# Fitting a nanobody to a helix-turn-helix regulator

The chemical problem on this helix-turn-helix transcriptional regulator from Burkholderiaceae is that oily and charged side chains share one mostly helical surface. Valine, isoleucine, leucine and tyrosine lie among acidic residues and arginines. A binder must cover the nonpolar parts without cutting polar groups off from water and leaving them unpartnered.

Target sequence: MLSLSPTSSSSSAPDLAGANRHAARVPDRVSRAVERAVNFIDACFAEPISLSELAAVAELSISRFAVRFSAEIGVSPQQYVRLVRVRHAQRLLRRGMPPSIVAAEVGFFDQSHLCRHFKRVLGITPGEWLSTNG

Starting binder, a nanobody of 119 residues: QVQLVESGGGLVQAGGSLRLSCGASGTSSFIFEMGWYRQASGKQRELVASIFGFSRTDYADSVKGRFTISRDNAKNTVYLQMNSLKPEDTAVYYCKAETFRNGTLNGYWGQGTQVTVSS

The predicted pose of the binder on its target:
Amino acid sequence: MLSLSPTSSSSSAPDLAGANRHAARVPDRVSRAVERAVNFIDACFAEPISLSELAAVAELSISRFAVRFSAEIGVSPQQYVRLVRVRHAQRLLRRGMPPSIVAAEVGFFDQSHLCRHFKRVLGITPGEWLSTNG
Amino acid sequence: QVQLVESGGGLVQAGGSLRLSCGASGTSSFIFEMGWYRQASGKQRELVASIFGFSRTDYADSVKGRFTISRDNAKNTVYLQMNSLKPEDTAVYYCKAETFRNGTLNGYWGQGTQVTVSS
């Protein structure tokens, strides 16, 4: 797992704080390749999106894209798509749109598909979420 | 441990403008969504504007056309340009950031900045 431990990048007896404290810390921006993929997802999340399509947008091989996206974003590309869909679903549900219509609008196959992924991302069902947040 | 620092609040006359900013620090993780919420005295906190990813925005109906959210992705900083301010925009404005960590969404809030619009 290259992203978990920087053992090969320890060129000069680094300590726990050395590498992180000697440079001005600003939040790193996402690479151009991954940014293109994120922008594509943000524009097209309501439609089916394949991993090969995202890799092509990023101009990377599928394996390199998947690794780089996960390292930079912190979730897999498919998890990111689901997160975007669930977040948009929350907004539509709060406005009173029926769950079956919400599922179609945000790119889930049906209400059951929406409920499963909504629960996976948020820990509760859409109905439970609306009763406590709606 | 994500920390959010808001700035740019203050007192302004109706019709005026303010620009809020909120910088996120304390994480190298991607911040999935940043946004602004507000809470007027005696009311519940409500969404004002949010941006997810780099460019997808959402606005409360009451601020569309007057407020613009933007994000500096390199600095993990979100801005809210507030134009044509009205007394009903008076509230404490809170920055919110969301990350996906340990399999769940985690939300972090700033301390808030007061915006007061005098008529």
């Amino acid at each position: 797992m290259l992203s978990l431990s920087p053992t090969s990048s320890s060129s000069s007896a680094p300590d726990l704080a050395g590498a992180n404290r000697h440079a001005a810390r600003v939040p790193d921006r996402v690479s151009r390749a991954v940014e293109r993929a994120v922008n594509f997802i943000d524009a097209c999340f309501a439609e089916p999106i394949s991993l090969s399509e995202l890799a092509a947008v990023a101009e990377l091989s599928i394996s390199r894209f998947a690794v780089r996206f996960s390292a930079e974003i912190g979730v897999s590309p498919q998890q990111y798509v689901r997160l975007v869909r669930v977040r948009h679903a929350q907004r539509l549900l709060r406005r009173g749109m029926p769950p079956s219509i919400v599922a179609a609008e945000v790119g889930f196959f049906d209400q059951s598909h929406l409920c499963r992924h909504f629960k996976r991302v948020l820990g509760i069902t859409p109905g439970e979420w609306l009763s406590t947040n709606g | 441990q994500v920390q959010l620092v808001e700035s740019g609040g203050g007192l302004v006359q109706a019709g005026g403008s303010l620009r809020l900013s909120c910088g996120a620090s304390g994480t190298s993780s991607f911040i999935f969504e940043m946004g602004w919420y507000r809470q007027a005295s005696g009311k519940q906190r409500e969404l004002v504007a949010s941006i997810f990813g780099f460019s997808r925005t959402d606005y409360a109906d009451s601020v569309k056309g007057r407020f613009t959210i933007s994000r500096d992705n390199a600095k993990n900083t979100v801005y809210l340009q507030m134009n044509s301010l009205k007394p009903e925009d008076t509230a404490v404005y809170y920055c919110k950031a969301e990350t996906f960590r340990n399999g769940t969404l985690n939300g972090y809030w700033g301390q808030g900045t007061q915006v007061t619009v005098s008529s």

None of these binders has been made or assayed, so all structures and effects on binding are computed. Numbering runs sequentially along each chain, with no antibody scheme. Each candidate mutates the parent, the best binder so far, and is compared with it.

## CDR3 and the neighbouring CDR2 loop

If we introduce L105E in CDR3, we see about the same predicted binding. The leucine rests against the target's L83 and V121. Glutamate keeps L83, loses V121 and forms a salt bridge with the target's R87 as the binder shifts. The gains and losses may cancel, and the parent stays.

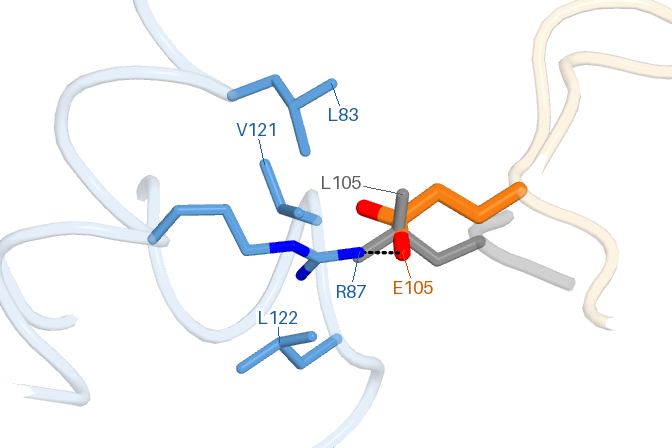
L105E near the target's L83, R87 and V121, with the old side chain gray, the new one orange and target residues blue. Dashes in these pictures mark polar contacts in a single prediction; the discussion ignores those that don't recur across predictions.

Under G53R in CDR2 with E98L and L105N in CDR3, the predicted interface becomes much weaker. No reliable pose emerges, so new contacts cannot be read. Leucine cannot replace the salt bridge from the binder's E98 to the target's R87, and arginine adds bulk where G53 grazes the target's D42 and Y80. Either could contribute, and we keep the parent.

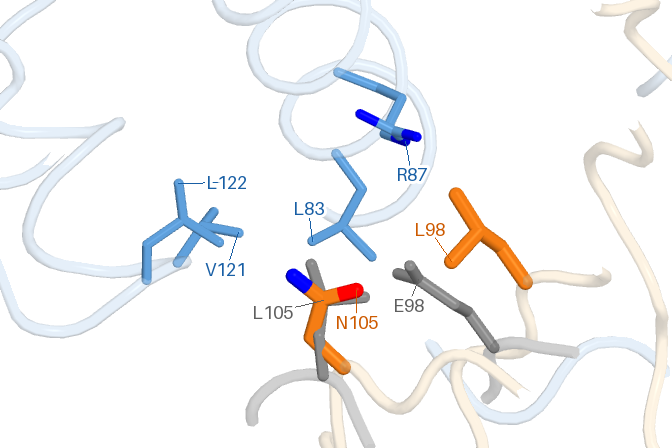
L105N and E98L with the target's L83, R87, V121 and L122.

With G53K, S55T and L105V together, predicted binding suffers. Lysine lies against the target's Y80, while threonine, in CDR2, only brushes the target's D42. Valine leaves the target's L83 for L122 and a backbone hydrogen bond with V121. The binder's F32, E33 and F54 all lose contacts in the shifted pose, which may outweigh these additions. The set is dropped.

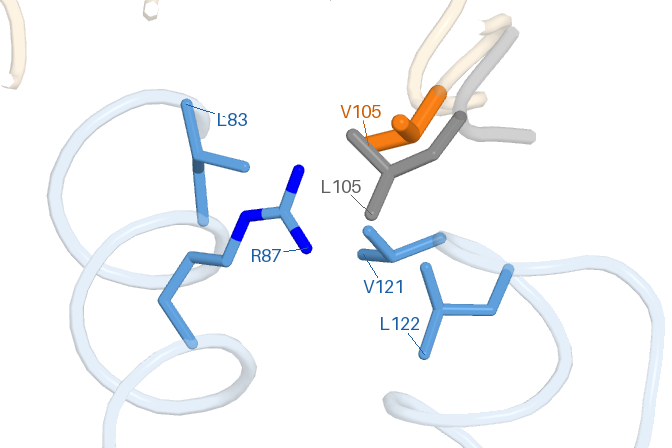
L105V near the target's L83, V121 and L122, with the old binder overlaid on the new pose.

## The aromatic residues of CDR1 and CDR2

Following F30I in CDR1, predicted binding is greatly reduced. Phenylalanine spans the target's V30 and I73, whereas isoleucine reaches only I73, and CDR2 loses packing as the pose moves. Both side chains are hydrophobic, so this lone mutation suggests that the ring's shape and reach matter. F30 stays.

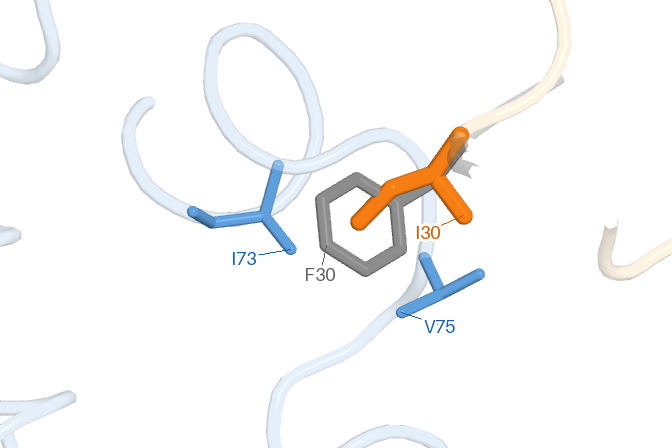
F30I beside the target's I73 and V75, with the old binder overlaid on the new pose.

The bottom line on F30W with G53Y is poorer predicted binding. Tryptophan hydrogen-bonds to the backbone of the target's I73 and packs against I73, V75 and Y80, leaving the target's V30 to the new tyrosine. The binder's R56 loses the target's F45. Extra contacts evidently need not help, though we cannot say which ring is responsible. Neither is kept.

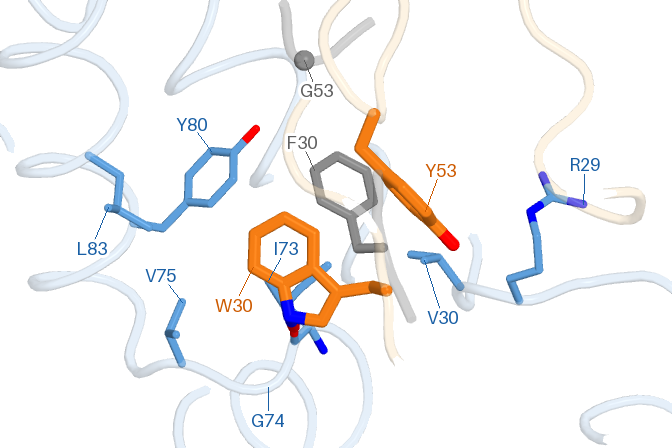
F30W and G53Y among the target's V30, I73, V75 and Y80.

If we introduce F32M in CDR1 and F54D in CDR2, we see looser predicted binding. Methionine keeps the ring's contact with the target's Y80 but loses L83. Aspartate gives up packing on the target's V30, E35 and V38 and puts a negative charge near E35. Lost packing and repulsion are both plausible costs, and the parent stands.

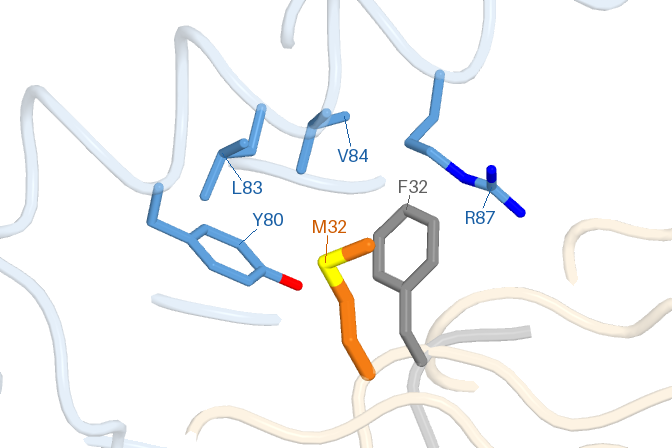
F32M beside the target's Y80, L83, V84 and R87.

Under F54L and R56I, both in CDR2, the predicted interface becomes stronger. Leucine lets go of the target's V30 but still covers E35 and V38, and its backbone hydrogen-bonds to the target's D42. Isoleucine trades arginine's contacts with the target's F45 and D42 backbone for packing on D42 and V84. The loop may sit better against these helices, though the credit cannot be divided. This candidate becomes the parent.

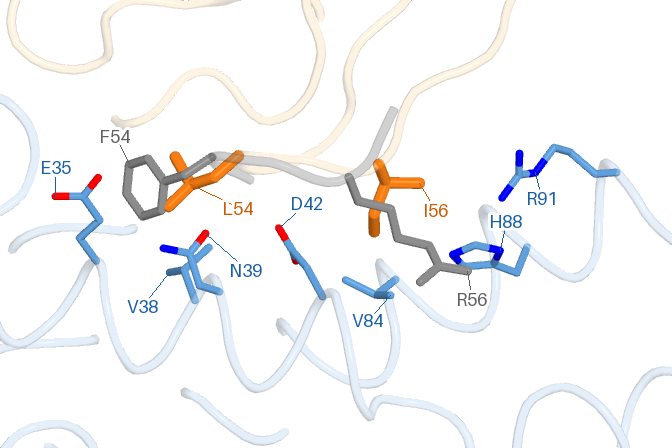
F54L and R56I near the target's E35, V38, D42 and V84.

## The margins of CDR1 and CDR2

When F30D and E33D in CDR1 join S50W in CDR2, predicted binding suffers. Aspartate at binder position 30 makes no lasting contact, abandoning the target's V30 and I73. The binder's D33 preserves the salt bridge to the target's R87, and tryptophan packs on that arginine where serine had no steady partner. Losing the ring at 30 is a likely cost, given F30I. We discard the set.

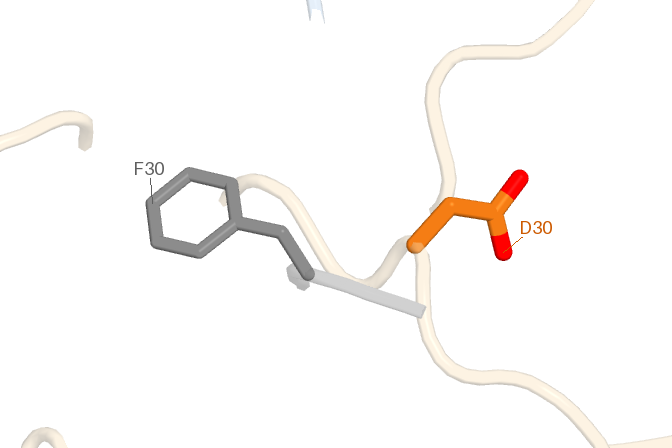
F30D with the old binder overlaid on the new pose and no target residue close enough to draw.

Following T27I in CDR1, predicted binding is essentially unaltered. Neither side chain holds a steady contact with the target, so the added hydrophobic surface has nothing to cover. The binder's S50 and D58 pick up polar contacts with the target's R87, without evident benefit. The parent is retained.

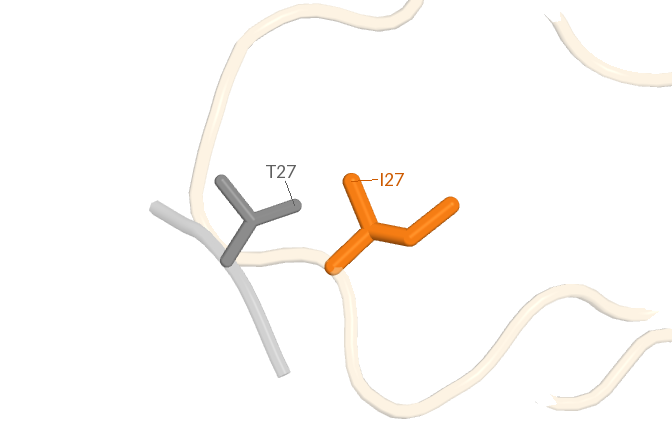
T27I, with no target residue close enough to draw.

The bottom line on I56G is improved predicted binding. Isoleucine's packing on the target's D42 and V84 disappears, and glycine makes no stable contact. The binder's L54 also loses the target's E35, and its framework K64 approaches the like-charged target R95. These contacts do not explain the gain; perhaps glycine's flexibility lets the loop settle. G56 is carried forward.

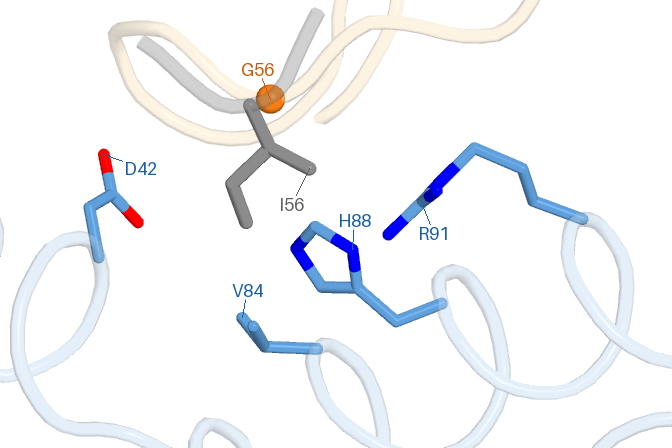
I56G near the target's D42, V84, H88 and R91.

## Around the target's Y80, H88 and D42

If we introduce F30Y, we see predicted binding hold steady. Both rings pack on the target's V30, I73 and Y80, and tyrosine adds a hydrogen bond to Y80. A hydroxyl gives up water to make such a bond, which may leave little net gain. The parent is unchanged.

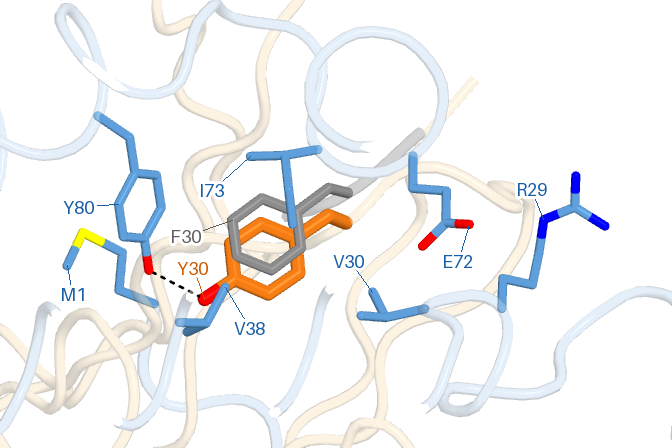
F30Y among the target's V30, I73 and Y80.

Under F52Y in CDR2, the predicted interface becomes much weaker. Phenylalanine lies against the target's R87 and H88. Tyrosine hydrogen-bonds to H88 and packs on H88 and R91, leaving R87. The hydroxyl seems to displace the ring from a better seat, and a new salt bridge from the binder's D58 to the target's R91 does not compensate. F52 stays.

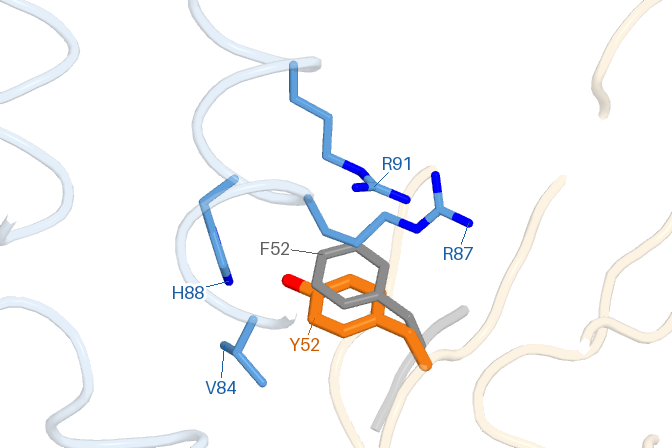
F52Y beside the target's R87, H88 and R91.

When F30Y comes with G53S and S55T, predicted binding improves. Tyrosine again keeps the ring's packing and bonds to the target's Y80. The residues replaced at 53 and 55 hardly touch the target; now serine hydrogen-bonds to the target's D42 and Y80, and threonine bonds to D42 through both backbone and side chain. Since F30Y alone is neutral, this network probably supplies the gain, though the mutations may cooperate. All three enter the new parent.

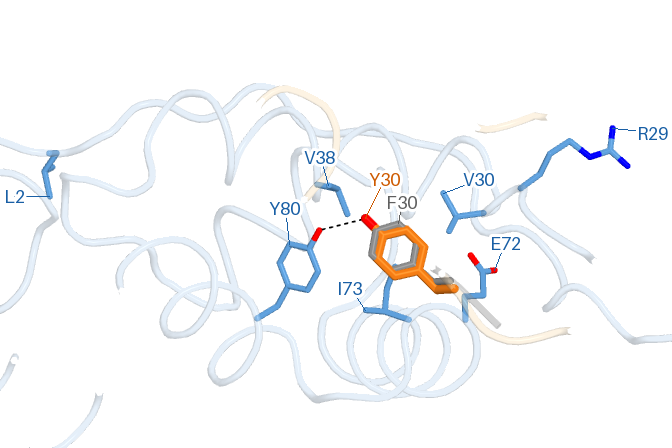
F30Y near the target's V30, V38, I73 and Y80.

Following Y30V, F52Y and T55E, predicted binding is sharply reduced. Valine retains only the target's I73, and tyrosine again moves from the target's R87 toward R91. Glutamate loses threonine's bonds to the target's D42, as we might expect of one acid beside another. F52Y is costly even alone, so the other shares are uncertain. None is kept.

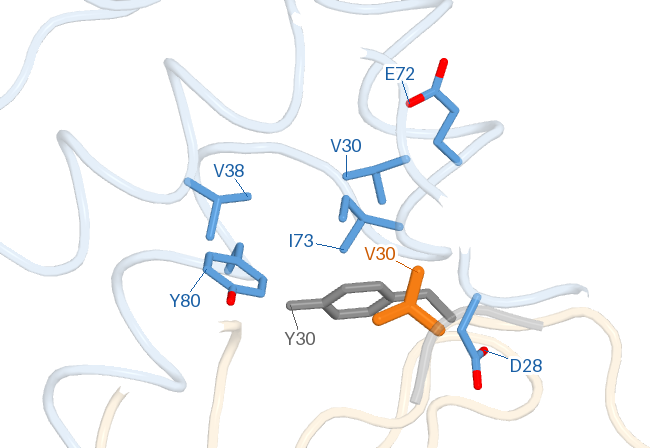
Y30V near the target's V30, I73 and Y80.

The bottom line on S28Y in CDR1, with L54Q and T57D in CDR2, is poorer predicted binding. The new tyrosine only skims the target's V26, P27 and D28, and binder position 57 barely reaches the target's R91 before or after. Glutamine loses leucine's packing on the target's V38 and N39 and its backbone bond to D42, while the binder's S53 and T55 each lose a hydrogen bond. Leucine may therefore help position the loop. The parent stands.

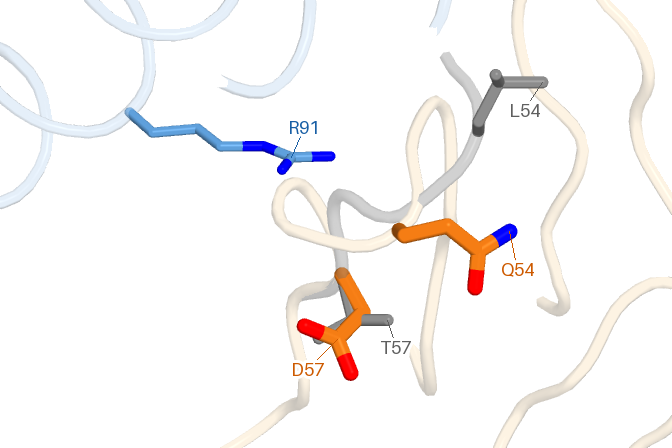
L54Q and T57D with the target's R91, the old binder overlaid on the new pose.

## The acidic partners of the target's R87

If we introduce S53M and E98Y, we see far looser predicted binding. Methionine touches the target's D42 but loses serine's hydrogen bonds to D42 and Y80. Tyrosine finds no steady partner, forfeiting the salt bridge to the target's R87. Either loss could matter, and both mutations are dropped.

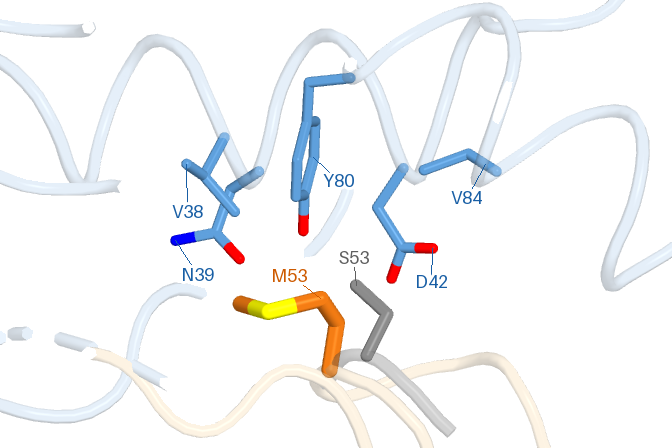
S53M near the target's V38, D42 and Y80.

Under E33D, the predicted interface is neither clearly stronger nor weaker. The shorter acid still forms a salt bridge with the target's R87, suggesting that either length serves here. We keep E33.

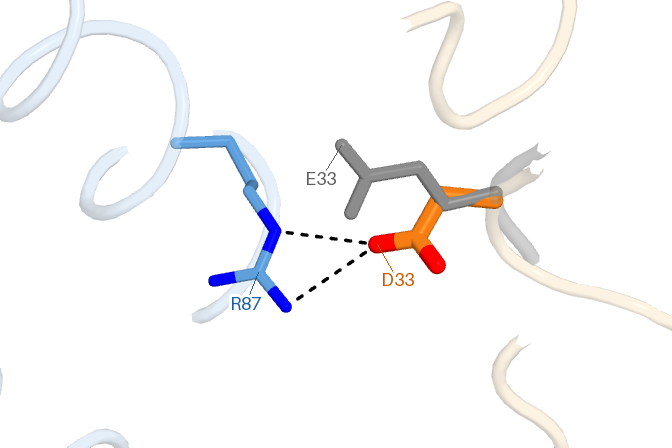
E33D beside the target's R87.

## What this target wants from a binder

The best design carries F30Y, G53S, F54L, S55T and R56G relative to the start. Its predicted binding is far better, and its interface is modelled with confidence.

Final binder sequence: QVQLVESGGGLVQAGGSLRLSCGASGTSSYIFEMGWYRQASGKQRELVASIFSLTGTDYADSVKGRFTISRDNAKNTVYLQMNSLKPEDTAVYYCKAETFRNGTLNGYWGQGTQVTVSS

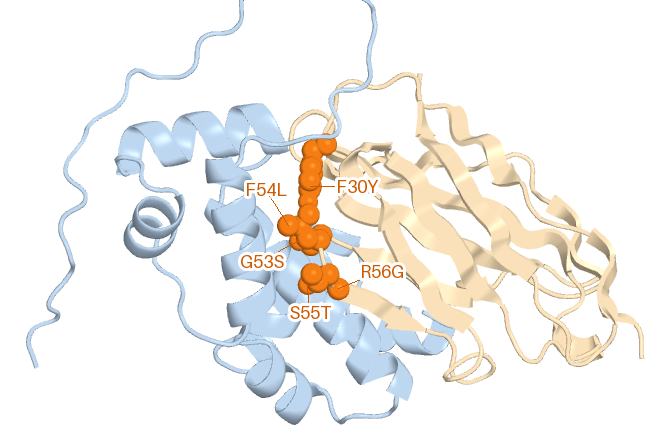
The whole final complex, with the target pale blue, the binder pale orange and side chains that differ from the start shown as orange spheres.

The predictions favor phenylalanine or tyrosine at binder position 30, covering the target's V30, I73 and Y80. The binder's F32 and F100 extend this packing across the target's Y80 and L83, although neither is varied alone. Position 52 favors phenylalanine against the target's R87 and H88.

In CDR2, the favored combination is small hydroxyl side chains at 53 and 55 bonding to the target's D42, leucine at 54 over the target's V38, and glycine at 56. Acids at binder positions 33 and 98 pair with the target's R87, and the binder's D58 pairs with the target's R94.

The clearest changes to avoid, by these predictions, are isoleucine at binder position 30 and tyrosine at 52. Bulky residues at 53, polar ones at 54, glutamate at 55 and loss of the acid at 98 also accompany weaker predicted binding, but always alongside other mutations, so those warnings are less certain.